User: The target is HicA, a protein from Actinomycetes, or possibly one domain of it. The site spans a helix face, neighbouring strands and an arginine-rich loop.

Target sequence: MADKQLDGLLKDLESQGFTIERRSRGLFAYSPDRTKAPVAIHLTPSDHRSWLNMLSQLKRAGYIRKRK

Starting antibody Fv: VH: QVQLQQSGPRLVRPSQTLSLTCAISGDSINKLGSEWSWIRQSPSRGLEWLGRTIRLVKWTNDYAVSVKSRITVNPDTSRNQFTLQLNSVTPEDTALYYCARAVLLDSVMVIVYWGQGTLVTVSS VL: QSALTQPASVSGSPGQSITISCTGTSSNIGGDGDVSWYQQHPDKAPKVLLYDVSKRPSGVSSRFSGSKSGNTASLTISGLQAEDQADYHCSSSDDNNYTVFGGGTKLTVL

Modelled complex:
Amino acid sequence: MADKQLDGLLKDLESQGFTIERRSRGLFAYSPDRTKAPVAIHLTPSDHRSWLNMLSQLKRAGYIRKRK
Amino acid sequence: QVQLQQSGPRLVRPSQTLSLTCAISGDSINKLGSEWSWIRQSPSRGLEWLGRTIRLVKWTNDYAVSVKSRITVNPDTSRNQFTLQLNSVTPEDTALYYCARAVLLDSVMVIVYWGQGTLVTVSS
Amino acid sequence: QSALTQPASVSGSPGQSITISCTGTSSNIGGDGDVSWYQQHPDKAPKVLLYDVSKRPSGVSSRFSGSKSGNTASLTISGLQAEDQADYHCSSSDDNNYTVFGGGTKLTVL
Repeated sequence: MADKQLDGLLKDLESQGFTIERRSRGLFAYSPDRTKAPVAIHLTPSDHRSWLNMLSQLKRAGYIRKRK
Repeated sequence: QVQLQQSGPRLVRPSQTLSLTCAISGDSINKLGSEWSWIRQSPSRGLEWLGRTIRLVKWTNDYAVSVKSRITVNPDTSRNQFTLQLNSVTPEDTALYYCARAVLLDSVMVIVYWGQGTLVTVSS
Repeated sequence: QSALTQPASVSGSPGQSITISCTGTSSNIGGDGDVSWYQQHPDKAPKVLLYDVSKRPSGVSSRFSGSKSGNTASLTISGLQAEDQADYHCSSSDDNNYTVFGGGTKLTVL
């Protein structure tokens, strides 16, 4: 369940010009606006708050969350 | 329990392609963020990381400079395995070959799971 | 040539502490690179002992400890036991985020 949700997020990020990179300190999302700091991607968010915090950081980096 | 089971020939002639397979049980190779590596070991060079494939939105490969022109690492999600191909081998490629999986521990990618090893001899 | 330099061998007696060094450069150990240590018994695959310099995975004895200063990382084994006789490998990430290893250290318990 969590893996499917995260996979959808990463596809959505890539569609908006973000790049996902493997670093020694895990996975990072890089905004197409390179003046924005990279956002750490948590492969196993410990709880709902960790997920929301990651989304908030992505939104500050230019991510626009799509509604279904 | 995650296990990595290796298979492949133990003798390869110079100039041929070395091909090894690593079959995964206990988890999916296609899991997002999963990282699958080949590492070899010889008395003269110790452990040597050769390359990896990483499941991101699509599969991304990184190869060590020393073998970059000759190496391919391929995932096979339908068989839950990944392979090593090393072209144009020489006797210097004789080594004990390991497949391995890295996992994210406390924000660091760490190689934790190792296959049993396959000793490959390159000789006429 | 290994990217990281380890002594070829060290020895100790049961109950003693020993330290194995691993020296790299500012491009790996001396920079942002993590440091891991692996134990390898004969005819077995390596097993991770420490990661990120000093962190122990679940199930690894607190007798194993690690540290780093400048370009040098250290593995310390306290309360040496016969089963600690093995090869020990250090690794780090370099500036290209590739894994590099030391040449390995054979520990003999006398």

How should I read the comparisons?

Model: Each candidate is compared with the template, the best design so far. Structures and outcomes alike are computed predictions, not laboratory measurements. H: and L: mark the binder's heavy and light chains, target residues have no prefix, and numbering is sequential along each chain.

User: Would H:E35R hurt how this binder sticks to the target?

Model: Yes, it's predicted to hurt badly. H:E35 in CDR-H1 forms a salt bridge with R22, and reversing its charge probably turns attraction into repulsion. The candidate has no reliable pose to confirm that.

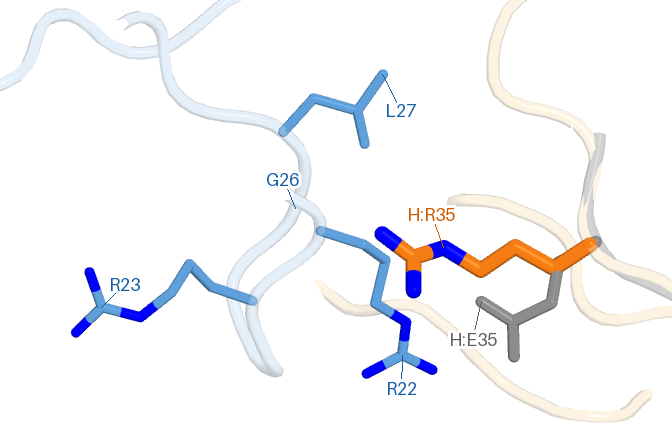
H:E35R overlaid on the template's pose near R22, with the old side chain gray, the new one orange and target residues blue. Throughout, dashed lines are the polar contacts of just the one model drawn; the text follows the consensus of the predictions, so the two can differ.

User: Does H:K31Y with H:L56Y show enhanced affinity over the template?

Model: No, predicted affinity is greatly diminished. H:K31 only grazes D3, while H:L56 in CDR-H2 rests against I20 and L27. Tyrosine may crowd that hydrophobic patch, but the candidate can't be placed confidently, and either mutation could be responsible.

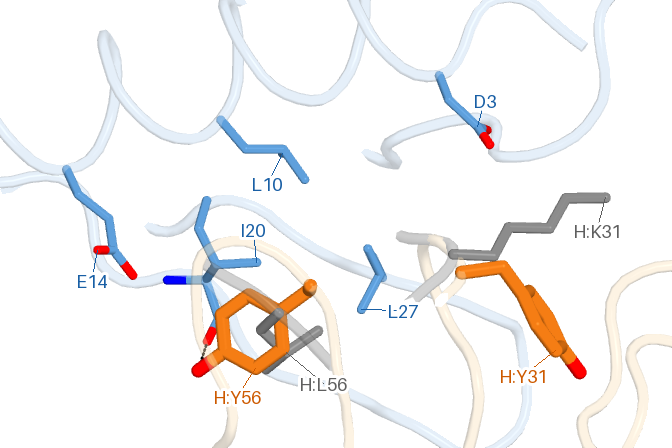
H:K31Y and H:L56Y with D3, I20 and L27.

User: Is the H:L32V candidate going to bind worse?

Model: No, it's expected to bind far better, and it becomes the template. This CDR-H1 leucine lies against L6, D7 and L10. Valine contacts D3, L6 and D7 and adds a backbone hydrogen bond to D3, while H:M109 picks up G26. The shorter side chain probably seats the loop better against the helix.

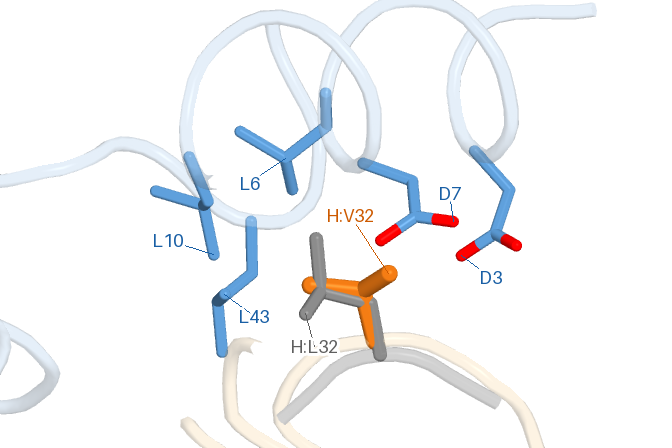
H:L32V with D3, L6, D7 and L10.

User: Comment on whether L:N97R favours or disfavours binding.

Model: It does neither in the prediction. L:N97 in CDR-L3 touches R23 and hydrogen-bonds to the S24 backbone. Arginine bonds to the R22 backbone instead and touches R22 and R23. The pose shifts, moving H:V32 from D3 and L6 toward K11 and bringing H:D27 near the like-charged D3, so gains and losses may cancel.

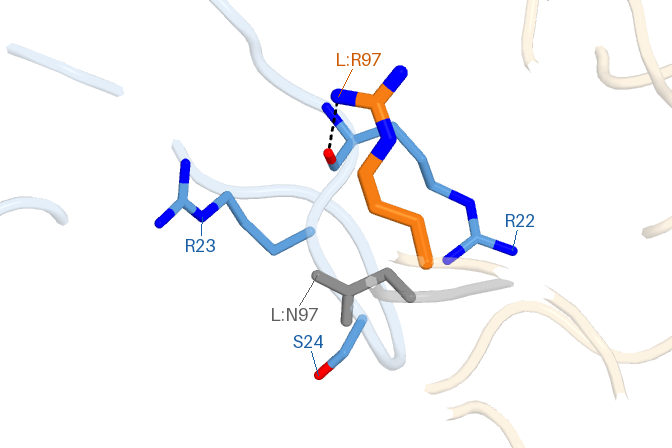
L:N97R near R22, R23 and S24, with the old binder overlaid on the new pose.

User: Would L:N97D hurt binding?

Model: No, it's predicted to help, and it carries forward. Aspartate keeps asparagine's contacts and adds a salt bridge with R23, another hydrogen bond to S24 and a backbone hydrogen bond to R22. Gaining a complementary charge without extra bulk likely explains the benefit.

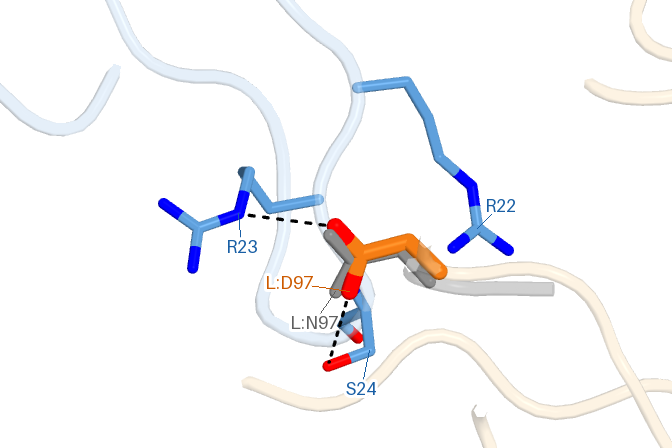
L:N97D with R22, R23 and S24.

User: Does H:V57L enhance affinity?

Model: No, modelled affinity is diminished, so valine stays. Both side chains reach from CDR-H2 to L10, K11 and E14, but with leucine, H:V32 no longer rests against D3. The extra bulk may disturb the fit along the helix.

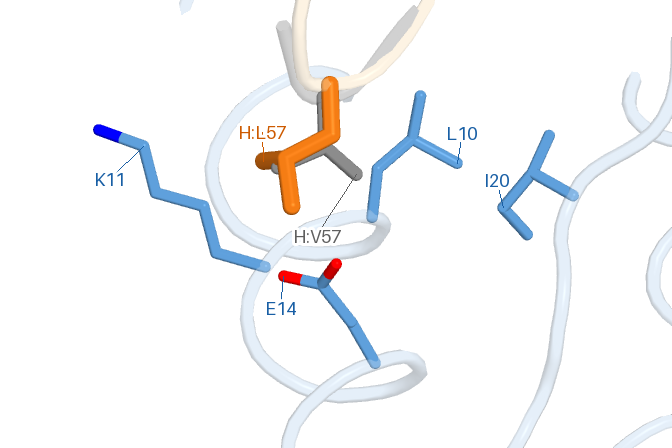
H:V57L with L10, K11 and E14.

User: Is H:K31R going to bind worse?

Model: No, about equally by prediction, and the template stands. Lysine and arginine both just brush D3, so the swap seems to have little to act on.

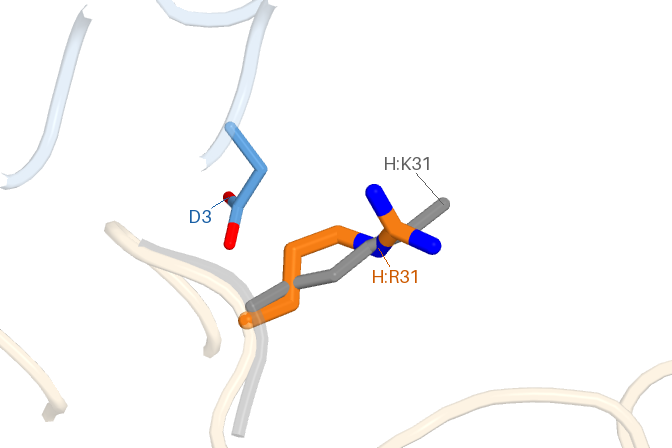
H:K31R with D3.

User: Comment on whether H:I54T with L:D34P favours or disfavours binding.

Model: The pair favours predicted binding, and both join the template. In CDR-H2, threonine keeps isoleucine's contact with R22. In CDR-L1, proline settles against S24, where aspartate only skims the loop. L:D32 gains a backbone hydrogen bond to R25 and H:L104 reaches G26, although L:D97 loses its backbone bond to R22 and its packing against S24. Proline may steady CDR-L1, but neither mutation is tested alone.

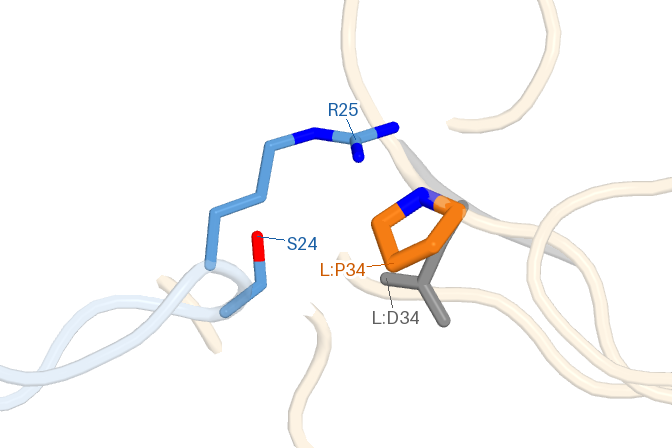
L:D34P with S24 and R25.

User: Would H:V108S with L:D52E hurt binding?

Model: No, no real effect is expected, and neither is kept. Valine and serine both sit at the fringe of S24 and R25. In CDR-L2, glutamate loses aspartate's salt bridge with R25, while L:P34 gains contact with that arginine. These changes don't clearly explain why the loss is tolerated.

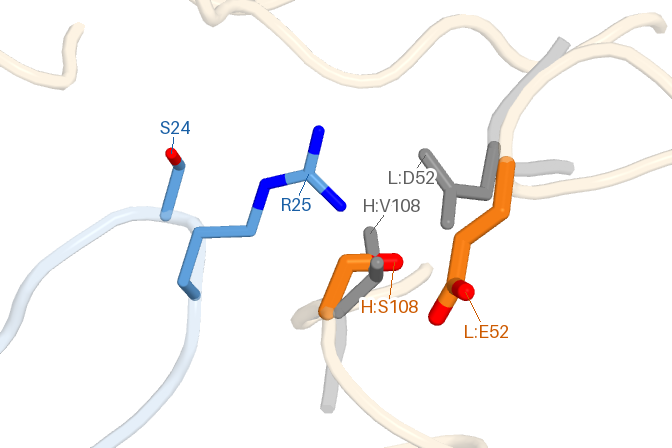
H:V108S and L:D52E with S24 and R25.

User: Does H:K58R with H:M109F show enhanced affinity?

Model: No, computed affinity is comparable, so the template holds. H:K58 has no steady partner, whereas arginine forms a salt bridge with E14. In CDR-H3, phenylalanine trades methionine's packing against S24 for G26 and L27, keeping the R22 contact and the backbone bond with S24. The added contacts bring no evident net gain.

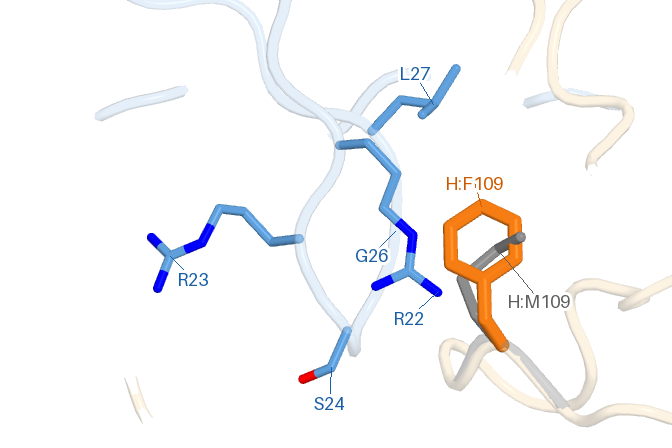
H:M109F with R22, S24, G26 and L27.

User: Is H:S107D with L:P34T going to bind worse?

Model: No, it's modelled to bind about equally, and isn't adopted. Like serine, the CDR-H3 aspartate hardly reaches R25, so its charge finds no salt bridge. Threonine leans on R25 where proline meets S24. L:D32 loses its backbone bond to R25, perhaps offset by new hydrogen bonds from L:S93 to S24 and L:D97 to R22.

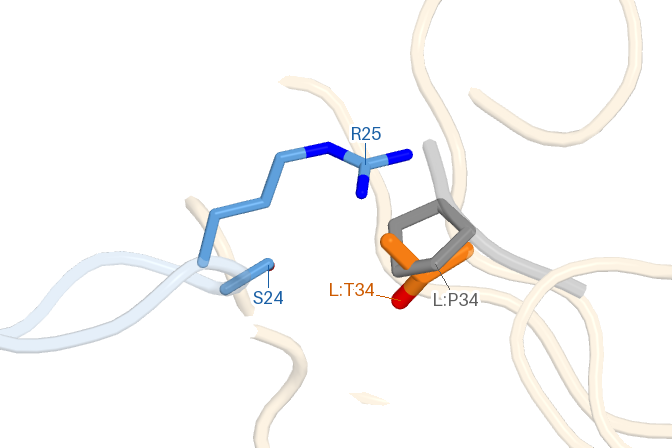
L:P34T with S24 and R25.

User: Comment on whether H:M109Q favours or disfavours binding.

Model: It's predicted to do neither, so methionine stays. Glutamate is similar in length and keeps the contacts with R22 and S24. The hydrogen bond with S24 also persists, joining two backbones without involving the side chain.

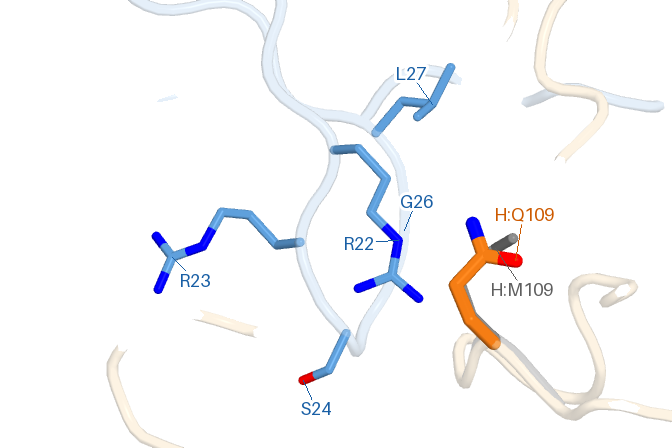
H:M109Q with R22 and S24.

User: Would H:V108A hurt how the binder sticks?

Model: No, the prediction shows no real effect, and the template is unchanged. Valine scarcely meets S24 and R25, nor does alanine, so trimming it probably costs little. H:S107 gains a backbone hydrogen bond to R25 and L:P34 touches it too, without apparent benefit.

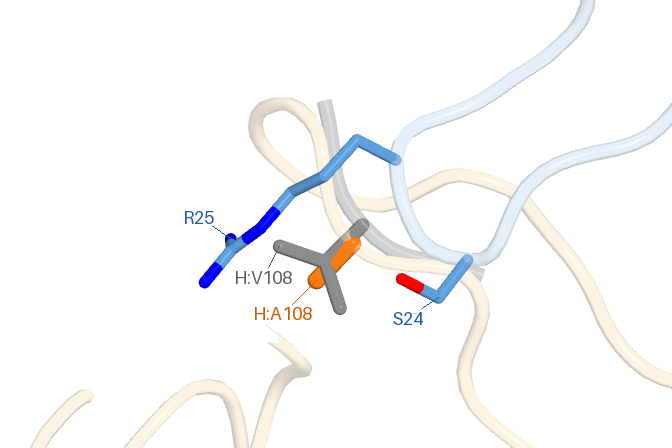
H:V108A with S24 and R25.

User: Does L:P34Y with L:D97E enhance affinity?

Model: No, predicted affinity is diminished, and both are dropped. Tyrosine keeps proline's S24 contact and adds packing and a hydrogen bond with R25, but L:D32 loses its backbone bond there. Glutamate still touches R23 and bonds to S24, yet lacks aspartate's salt bridge. Its extra length may misplace the charge, though the two mutations can't be separated.

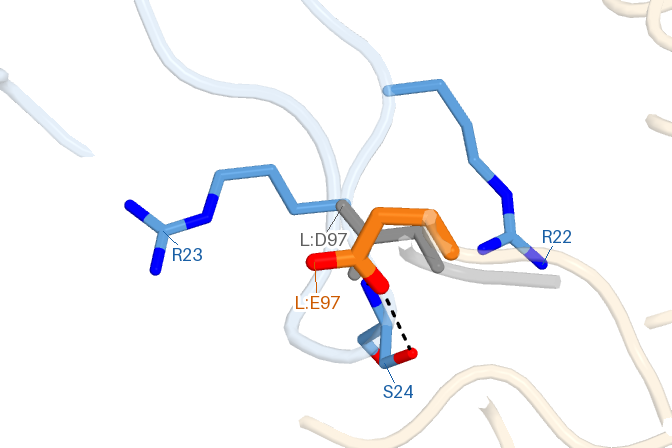
L:D97E with R22, R23 and S24.

User: Is H:M109L going to bind worse?

Model: No, about equally in the model, so it isn't kept. Leucine retains the R22 contact and the backbone bond with S24. Its packing moves from S24 to G26, which H:L104 gives up, apparently an even trade.

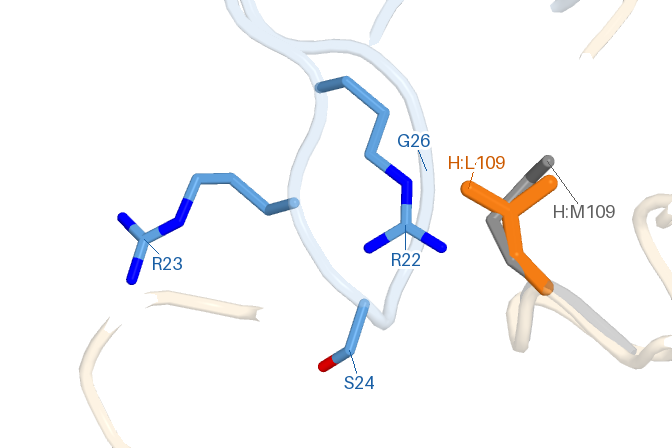
H:M109L with R22, S24 and G26.

User: Which design ranks highest overall?

Model: The one carrying H:L32V, H:I54T, L:D34P and L:N97D. It is predicted to bind far better than the start, with a confidently modelled interface.

Its sequence: VH: QVQLQQSGPRLVRPSQTLSLTCAISGDSINKVGSEWSWIRQSPSRGLEWLGRTTRLVKWTNDYAVSVKSRITVNPDTSRNQFTLQLNSVTPEDTALYYCARAVLLDSVMVIVYWGQGTLVTVSS VL: QSALTQPASVSGSPGQSITISCTGTSSNIGGDGPVSWYQQHPDKAPKVLLYDVSKRPSGVSSRFSGSKSGNTASLTISGLQAEDQADYHCSSSDDNDYTVFGGGTKLTVL

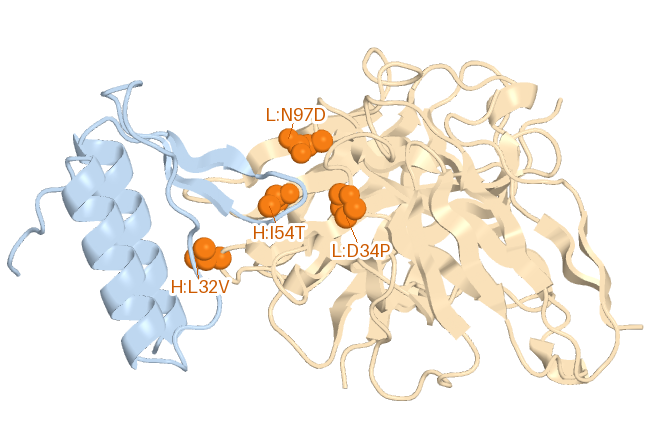
The whole final complex, with the target pale blue, the binder pale orange and side chains that differ from the start as orange spheres.

User: What does this target want from a binder?

Model: Along the helix, the predictions favour compact hydrophobic side chains: H:V32 and H:V57 each outrank leucine. Nearby, H:R55 pairs with D7, H:L56 covers I20 and L27, and H:L104 meets G26 and L43.

Around the arginines, they favour well-placed acids, notably H:E35 for R22 and L:D97 for R23. L:D52 pairs with R25, though that bridge appears less essential. H:T54 and L:P34 are favoured as a pair. H:M109 holds S24 through its backbone and tolerates several side chains, while H:K31 and H:V108 accept conservative changes without gain.

The predictions argue against a positive charge in place of H:E35, extra bulk against the helix, and the combinations H:K31Y with H:L56Y and L:P34Y with L:D97E. Matching size and charge appears to matter more than simply adding contacts.